# Shaping a nanobody against a multiubiquitin domain-containing protein

An arginine projects from a helix of the target, a multiubiquitin domain-containing protein from Burkholderiales, with two acidic residues beside it and histidines nearby. The binder is a 125-residue nanobody. Every structure and outcome here is computed, and none is measured in a laboratory.

Target sequence: MSTQQPSQGAAEHRPPPHPHPVQYEIFVNGKPRKYHHEQISYEDVVRLAFPEGPFDILYTVAFANLHGHDGTLAPGQSTAVHNGMEFRVRKTNRS

Starting nanobody: QVQLVETGGGLVQAGGSLRLSCAASGRTFRFLIMAWFRQAPGTEREFVALIYSGGSTDYADSVKGRFVISRDNDKNMAYLQMNSLKSEDTAIYYCGASKYVGDVYLSAPENYHYWGQGTQVTVSS

Computed backbone of the complex, before any changes:
Amino acid sequence: MSTQQPSQGAAEHRPPPHPHPVQYEIFVNGKPRKYHHEQISYEDVVRLAFPEGPFDILYTVAFANLHGHDGTLAPGQSTAVHNGMEFRVRKTNRS
Amino acid sequence: QVQLVETGGGLVQAGGSLRLSCAASGRTFRFLIMAWFRQAPGTEREFVALIYSGGSTDYADSVKGRFVISRDNDKNMAYLQMNSLKSEDTAIYYCGASKYVGDVYLSAPENYHYWGQGTQVTVSS
């Protein structure tokens, strides 16, 4: 409808023209991080926490959300990203 | 140290399909972001598609709906299925891998650490 030409001004009711410009603030081991994707995997969080690795050991990855839903990520698992998510990443003695 | 090798390029008619493969060395593949870029003569390397370690994907607008990126972490492989090919898709296609994660803009080629040698895709009209 051409009367929706102010659809640029209709952003109040329509989604962005394609996937959201994804800008989250999350915390990894207490450090704030900007994040630009709506999903995050075990591997992503490990890389954020320990960019130099090692990558041949198992890490524990736990997360907490604003509304109290805690969880964990095992290798290959992902979770949705929300603002204020807190991740705790610790090395294990297992590899 | 990761080595990347692309295969699957060739000559194809417009409207046709082609599947590219990227084989990666090493045991850290599942921690890498994998991507395809392409470069036509006289142009800069252009983002095509990327896939996060967890399987989420992103695409350049010009290929969205026609190309599908995928990965197989058990085989250390990334793939690009290219459908409905057009003459403007003609380019050398490069597989790239990044040690960064989603905290940088991964459509920028300067954020990739490893590159393959490239494979030529030619789309005839």

Numbering runs sequentially along each chain, without an antibody scheme. The nanobody's CDR1 loop faces the target's Glu43, Val46 and Phe55; CDR2 faces His37, Ser41 and Asp44; and CDR3 reaches His36, Arg47 and Leu48. All mutations are in the nanobody. Each variant is built on and compared with the current lead, initially the starting design, and is dropped unless stated otherwise.

## Variant 1

Q: What follows from Leu32 to Phe in CDR1 with Ser53 to Asp in CDR2?

A: The pair is expected to reduce affinity, and no reliable pose emerges. Leu32 only grazes the target's Arg47, while Ser53 hydrogen-bonds to its Ser41 and Asp44 and rests against Glu43. An aspartate may be repelled by those two acids, though either mutation could be responsible.

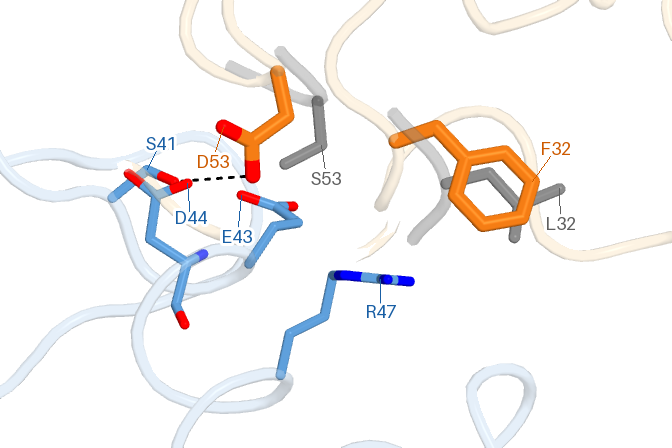
Ser53 to Asp and Leu32 to Phe, with old side chains gray, new ones orange, and target Ser41, Glu43, Asp44 and Arg47 blue. Each close-up shows one of several predicted models, with close polar atoms joined by dashes; a bond that most other predictions lack is treated as absent in the text.

## Variant 2

Q: How does Ser107 to Asp in CDR3 fare?

A: It is predicted to stabilize the complex and becomes the current lead. The serine has no lasting contact, whereas the aspartate lies against the target's His18. A carboxylate plausibly suits this histidine-rich stretch.

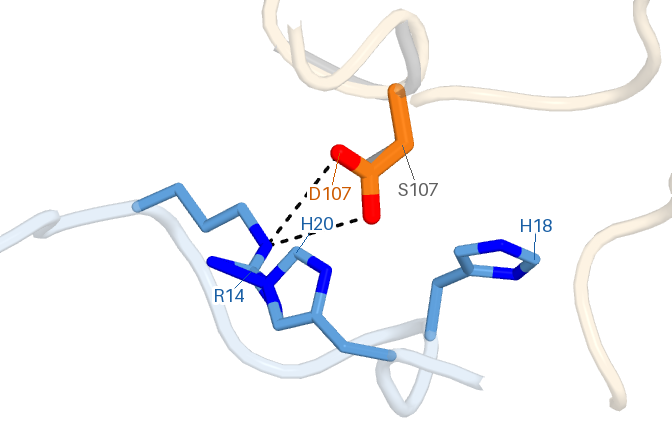
Ser107 to Asp near target Arg14, His18 and His20, with the old binder overlaid on the new pose.

## Variant 3

Q: What about Arg30 to Gln in CDR1 with Val104 to Ile in CDR3?

A: Affinity is expected to fall sharply, and the docking becomes uncertain. Arg30 forms a salt bridge with the target's Glu43, which neutral glutamine cannot reproduce. Val104 merely brushes the target's His36, so the lost charge is the likelier, though unisolated, cause.

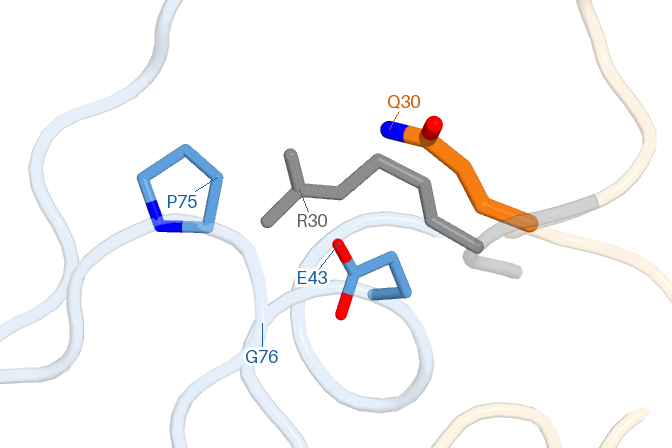
Arg30 to Gln beside target Glu43, Pro75 and Gly76.

## Variant 4

Q: What does Ser53 to Met do by itself?

A: It is predicted to destabilize the complex greatly, leaving no dependable pose. Methionine cannot keep the serine's hydrogen bonds to the target's Ser41 and Asp44, and it may lack room in this lead.

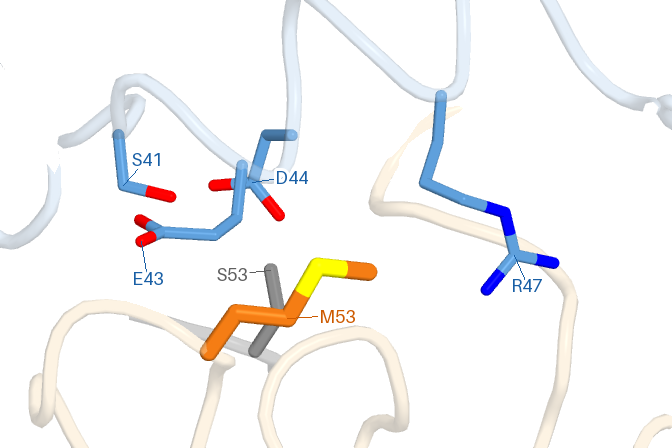
Ser53 to Met among target Ser41, Glu43, Asp44 and Arg47.

## Variant 5

Q: What is the effect of Tyr105 to Gly in CDR3?

A: A large reduction in affinity is expected, with no settled binding mode. The tyrosine rests against the target's His36. Glycine removes that ring and probably loosens the loop.

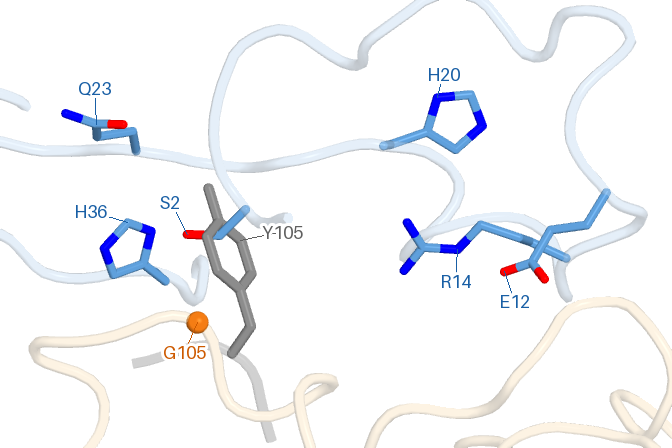
Tyr105 to Gly near target His20, Gln23 and His36.

## Variant 6

Q: How does Ser53 to Met fare alongside Val101 to Ala and Ala108 to Glu, both in CDR3?

A: The trio is expected to enhance affinity and is carried forward. Met53 trades the serine's hydrogen bonds for packing against the target's Glu43, Asp44 and Arg47. Ala101 keeps the valine's contacts with Asp44 and Leu48 but releases Arg47, and Glu108 newly skims the target's His18 and His20. Elsewhere, the nanobody's Phe31 gains Arg47, while its Thr28 and Ser56 pack less against the target's Phe55 and His37, respectively.

Since methionine alone is unfavorable, context matters. Shrinking residue 101 may make room for it, although Glu108 could also contribute.

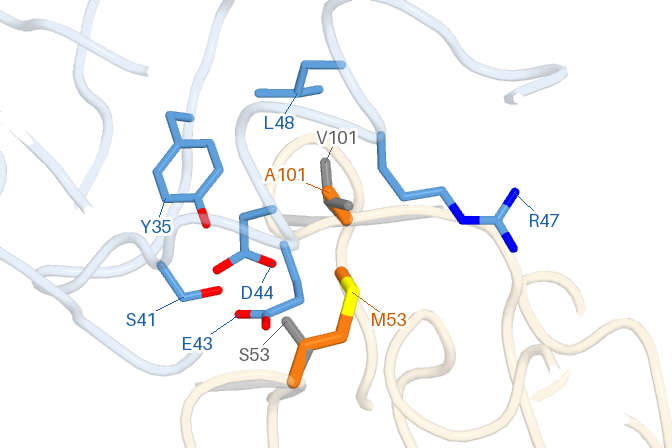
Ser53 to Met and Val101 to Ala around target Glu43, Asp44, Arg47 and Leu48.

## Variant 7

Q: Where does Thr28 to Ala in CDR1 lead?

A: The complex is predicted to be stabilized, making this the current lead. Threonine now hardly reaches the target's Phe55, while alanine sits against it, perhaps because a small nonpolar group approaches the ring more easily. The nanobody's Phe31 loses its contact with the target's Arg47.

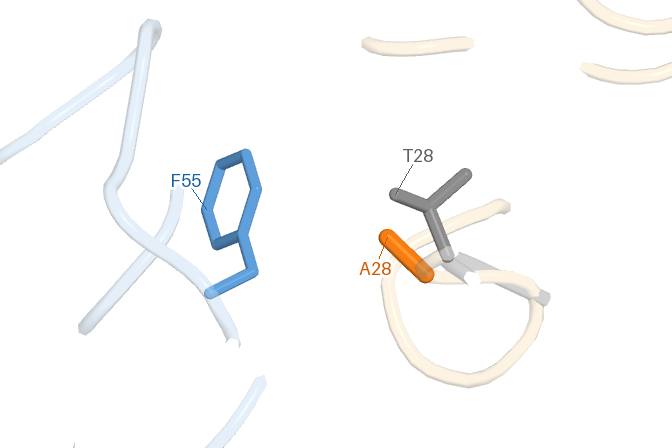
Thr28 to Ala beside target Phe55.

## Variant 8

Q: What comes of Lys99 to Val with Val104 to Thr, both in CDR3?

A: Together they are predicted to destabilize the complex severely, and no trustworthy pose remains. Lys99 has a backbone hydrogen bond to the target's Arg47, while Val104 is only marginally near His36. A branched valine might distort the loop at 99, but the two effects cannot be separated.

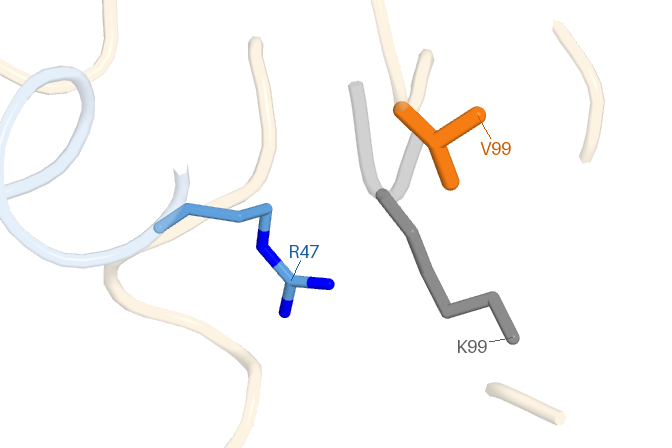
Lys99 to Val beside target Arg47.

## Variant 9

Q: What happens with Asp58 to Tyr in CDR2, plus Ala101 to Leu and Tyr105 to Phe?

A: Expected affinity drops steeply, and the nanobody's placement is unclear. In the current lead, Asp58 grazes the target's His37, Ala101 meets Asp44 and Leu48, and Tyr105 lies against His20 and His36. Leucine could crowd the nanobody's Met53, but any of the three may be at fault.

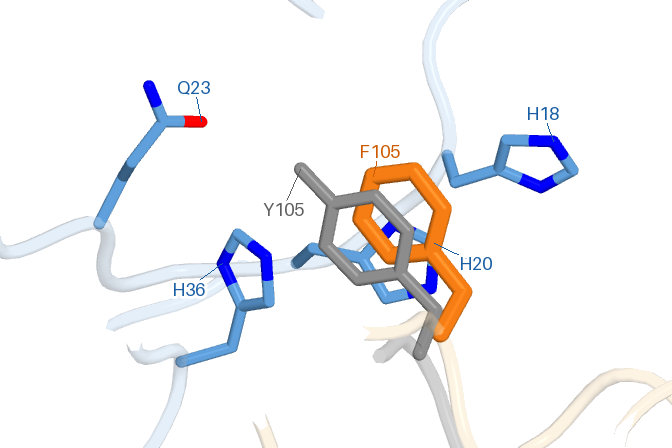
Tyr105 to Phe near target His18, His20 and His36, with the variant overlaid on the earlier pose.

## Variant 10

Q: What does Ser56 to Leu in CDR2 bring?

A: Strong destabilization is predicted, without a credible pose. Ser56 hydrogen-bonds to and touches the target's His37. Leucine's side chain cannot make that bond, which suggests a polar group belongs here.

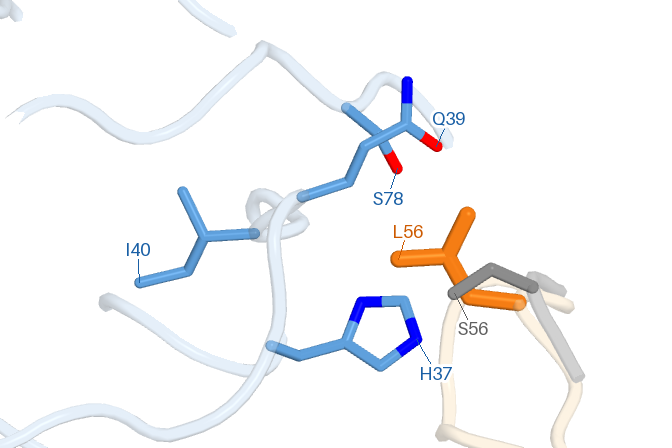
Ser56 to Leu near target His37, Gln39 and Ser78.

## Variant 11

Q: How does Lys99 to Asp compare with the current lead?

A: It is expected to reduce affinity greatly. Yet the backbone hydrogen bond to the target's Arg47 survives, and the aspartate adds a salt bridge to it. The contacts do not explain the loss, so an attractive charge pair is no guarantee of improvement.

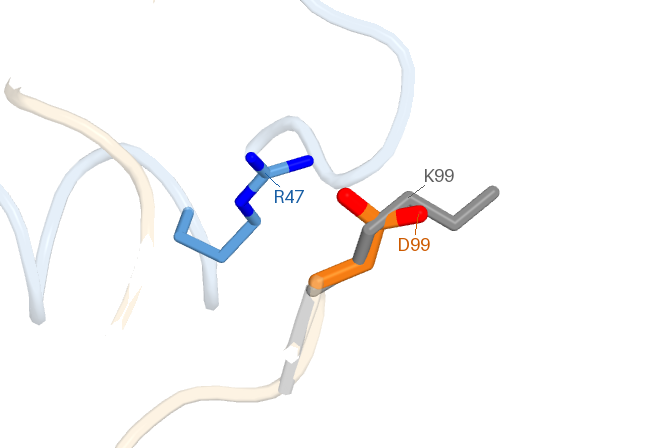
Lys99 to Asp beside target Arg47.

## Variant 12

Q: What results from Tyr52 to Phe in CDR2?

A: The complex is predicted to be much less stable, with its geometry unresolved. Tyr52 leans on the target's His37. Phenylalanine lacks only the hydroxyl, implying that this group matters, though no hydrogen bond from it is seen.

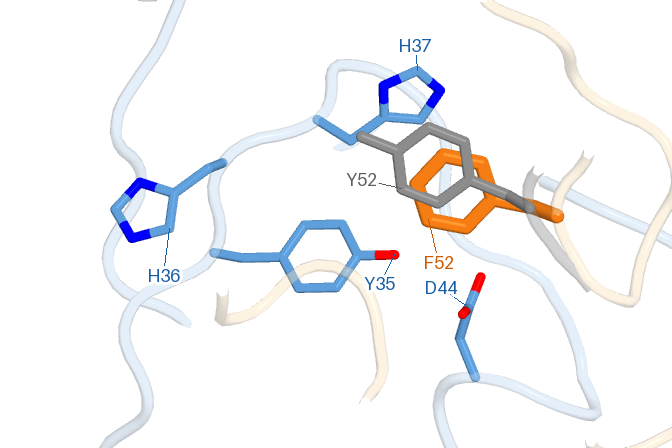
Tyr52 to Phe near target Tyr35, His36, His37 and Asp44.

## Variant 13

Q: What is the outcome of Arg30 to Tyr?

A: A major loss of affinity is expected, and no convincing pose is found. Like glutamine, tyrosine cannot form the salt bridge to the target's Glu43. This single mutation strengthens the case for a positive charge here.

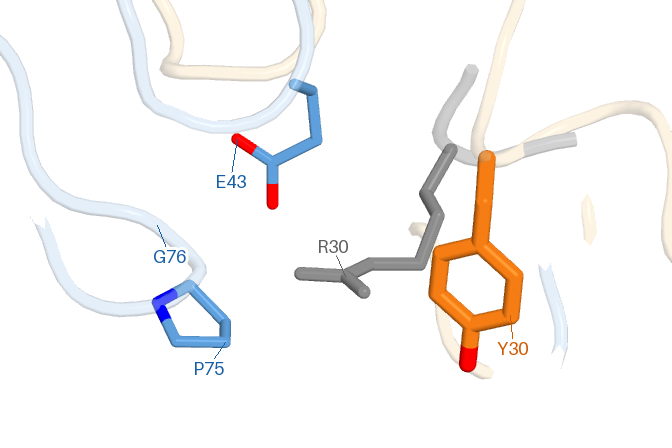
Arg30 to Tyr near target Glu43, with the variant overlaid on the earlier pose.

## Variant 14

Q: What follows from Ile33 to Thr in CDR1 with Asp103 to Gln in CDR3?

A: The pair is expected to enhance affinity greatly and becomes the current lead. Nanobody residue 33 makes no steady contact in either form. Gln103 gives up the aspartate's salt bridge to the target's Arg33 but stays against Leu48.

The interface also rearranges. The nanobody's Phe31 regains the target's Arg47, its Gly54 backbone bonds to Ser41, and its Ala101 moves from Leu48 to Tyr35, while its Lys99 loses the backbone bond to Arg47. The loops may be seating better, but neither mutation can be credited alone.

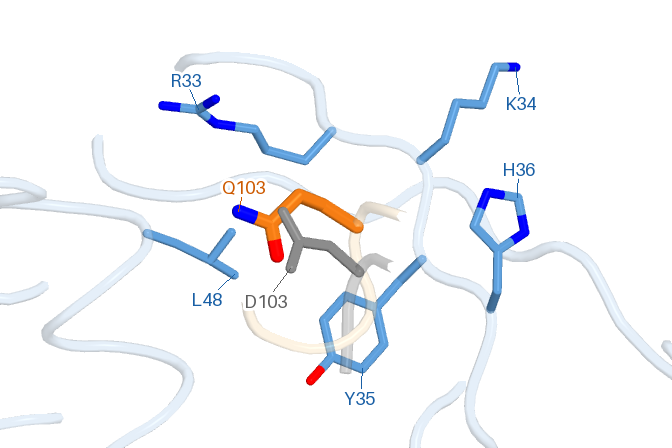
Asp103 to Gln near target Arg33, Tyr35, His36 and Leu48.

## Variant 15

Q: How does Tyr52 to Ser turn out?

A: It is predicted to destabilize the complex. Serine loses the tyrosine's contact with the target's His37, the pose shifts, and the nanobody's Ser56 no longer hydrogen-bonds to that histidine. With the phenylalanine result, this suggests that both ring and hydroxyl are useful.

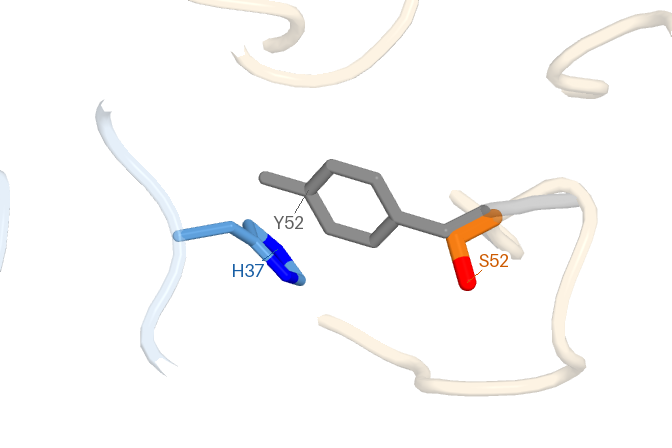
Tyr52 to Ser beside target His37.

## Variant 16

Q: What do Ser56 to Asn and Tyr105 to His do together?

A: They are expected to reduce affinity. Asn56 touches the target's His37 and Gln39 and hydrogen-bonds to Ser78, but lacks the serine's bond to His37. The nanobody's His105 keeps the target's His36 and loses His20. Either loss might outweigh the new contacts.

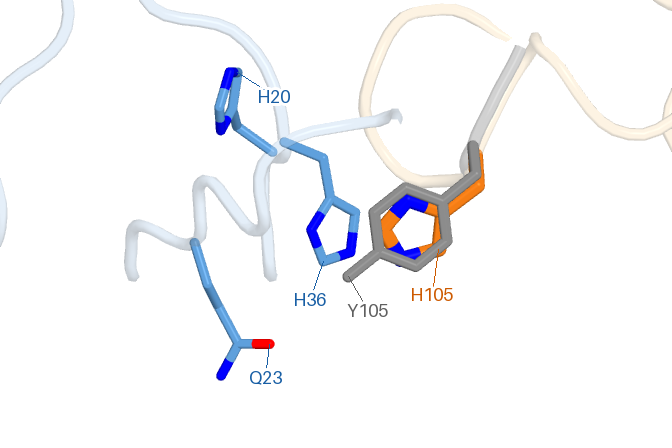
Tyr105 to His near target His20, Gln23 and His36.

## Variant 17

Q: What does Tyr105 to Phe do on its own?

A: Marked destabilization of the complex is predicted. The ring still meets the target's His36 but no longer His20. Tyrosine's hydroxyl probably supplies the reach to span both, which neither phenylalanine nor histidine manages.

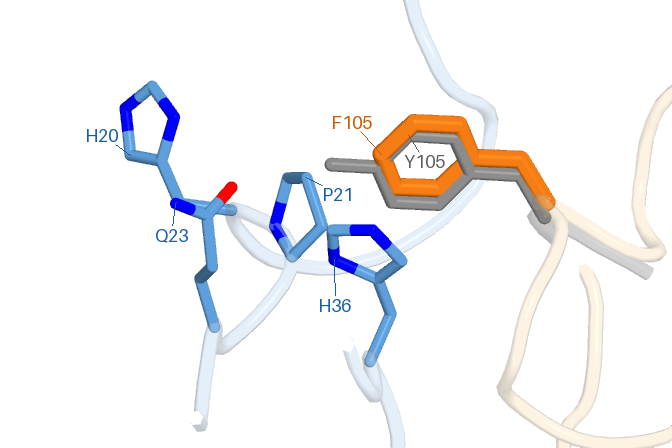
Tyr105 to Phe near target His20, Pro21, Gln23 and His36.

## What the predictions favor

Variant 14 is the best overall, with a confidently modelled interface and far higher expected affinity than the start. It carries Thr28 to Ala, Ile33 to Thr, Ser53 to Met, Val101 to Ala, Asp103 to Gln, Ser107 to Asp and Ala108 to Glu.

Final nanobody: QVQLVETGGGLVQAGGSLRLSCAASGRAFRFLTMAWFRQAPGTEREFVALIYMGGSTDYADSVKGRFVISRDNDKNMAYLQMNSLKSEDTAIYYCGASKYAGQVYLDEPENYHYWGQGTQVTVSS

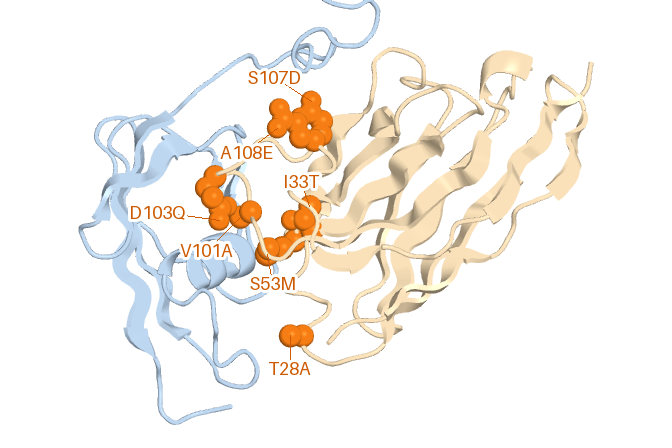
The final complex, with the target pale blue, the nanobody pale orange and the mutated side chains as orange spheres.

Along the target's helix, the predictions favor a positive nanobody Arg30 opposite Glu43, with the nanobody's Phe31 and Lys99 against Arg47. Methionine at 53 covers the same helix but is favored only in company, possibly needing the small Ala101. A small nonpolar residue at 28 suits the target's Phe55, and neutral Gln103, tested only with Thr33, lies against its Leu48.

The target's histidines favor polar and aromatic partners: Tyr52 and Ser56 for His37, Tyr105 across His20 and His36, and an acidic Asp107, which finally hydrogen-bonds to His20. The nanobody's Gly54 and Gly102 add backbone bonds to the target's Ser41 and its Tyr35–His36 segment.

The predictions argue against replacing either Tyr52 or Tyr105, even with phenylalanine, and against removing the charge at 30, placing leucine at 56, or putting an acid at 99 merely to gain a salt bridge.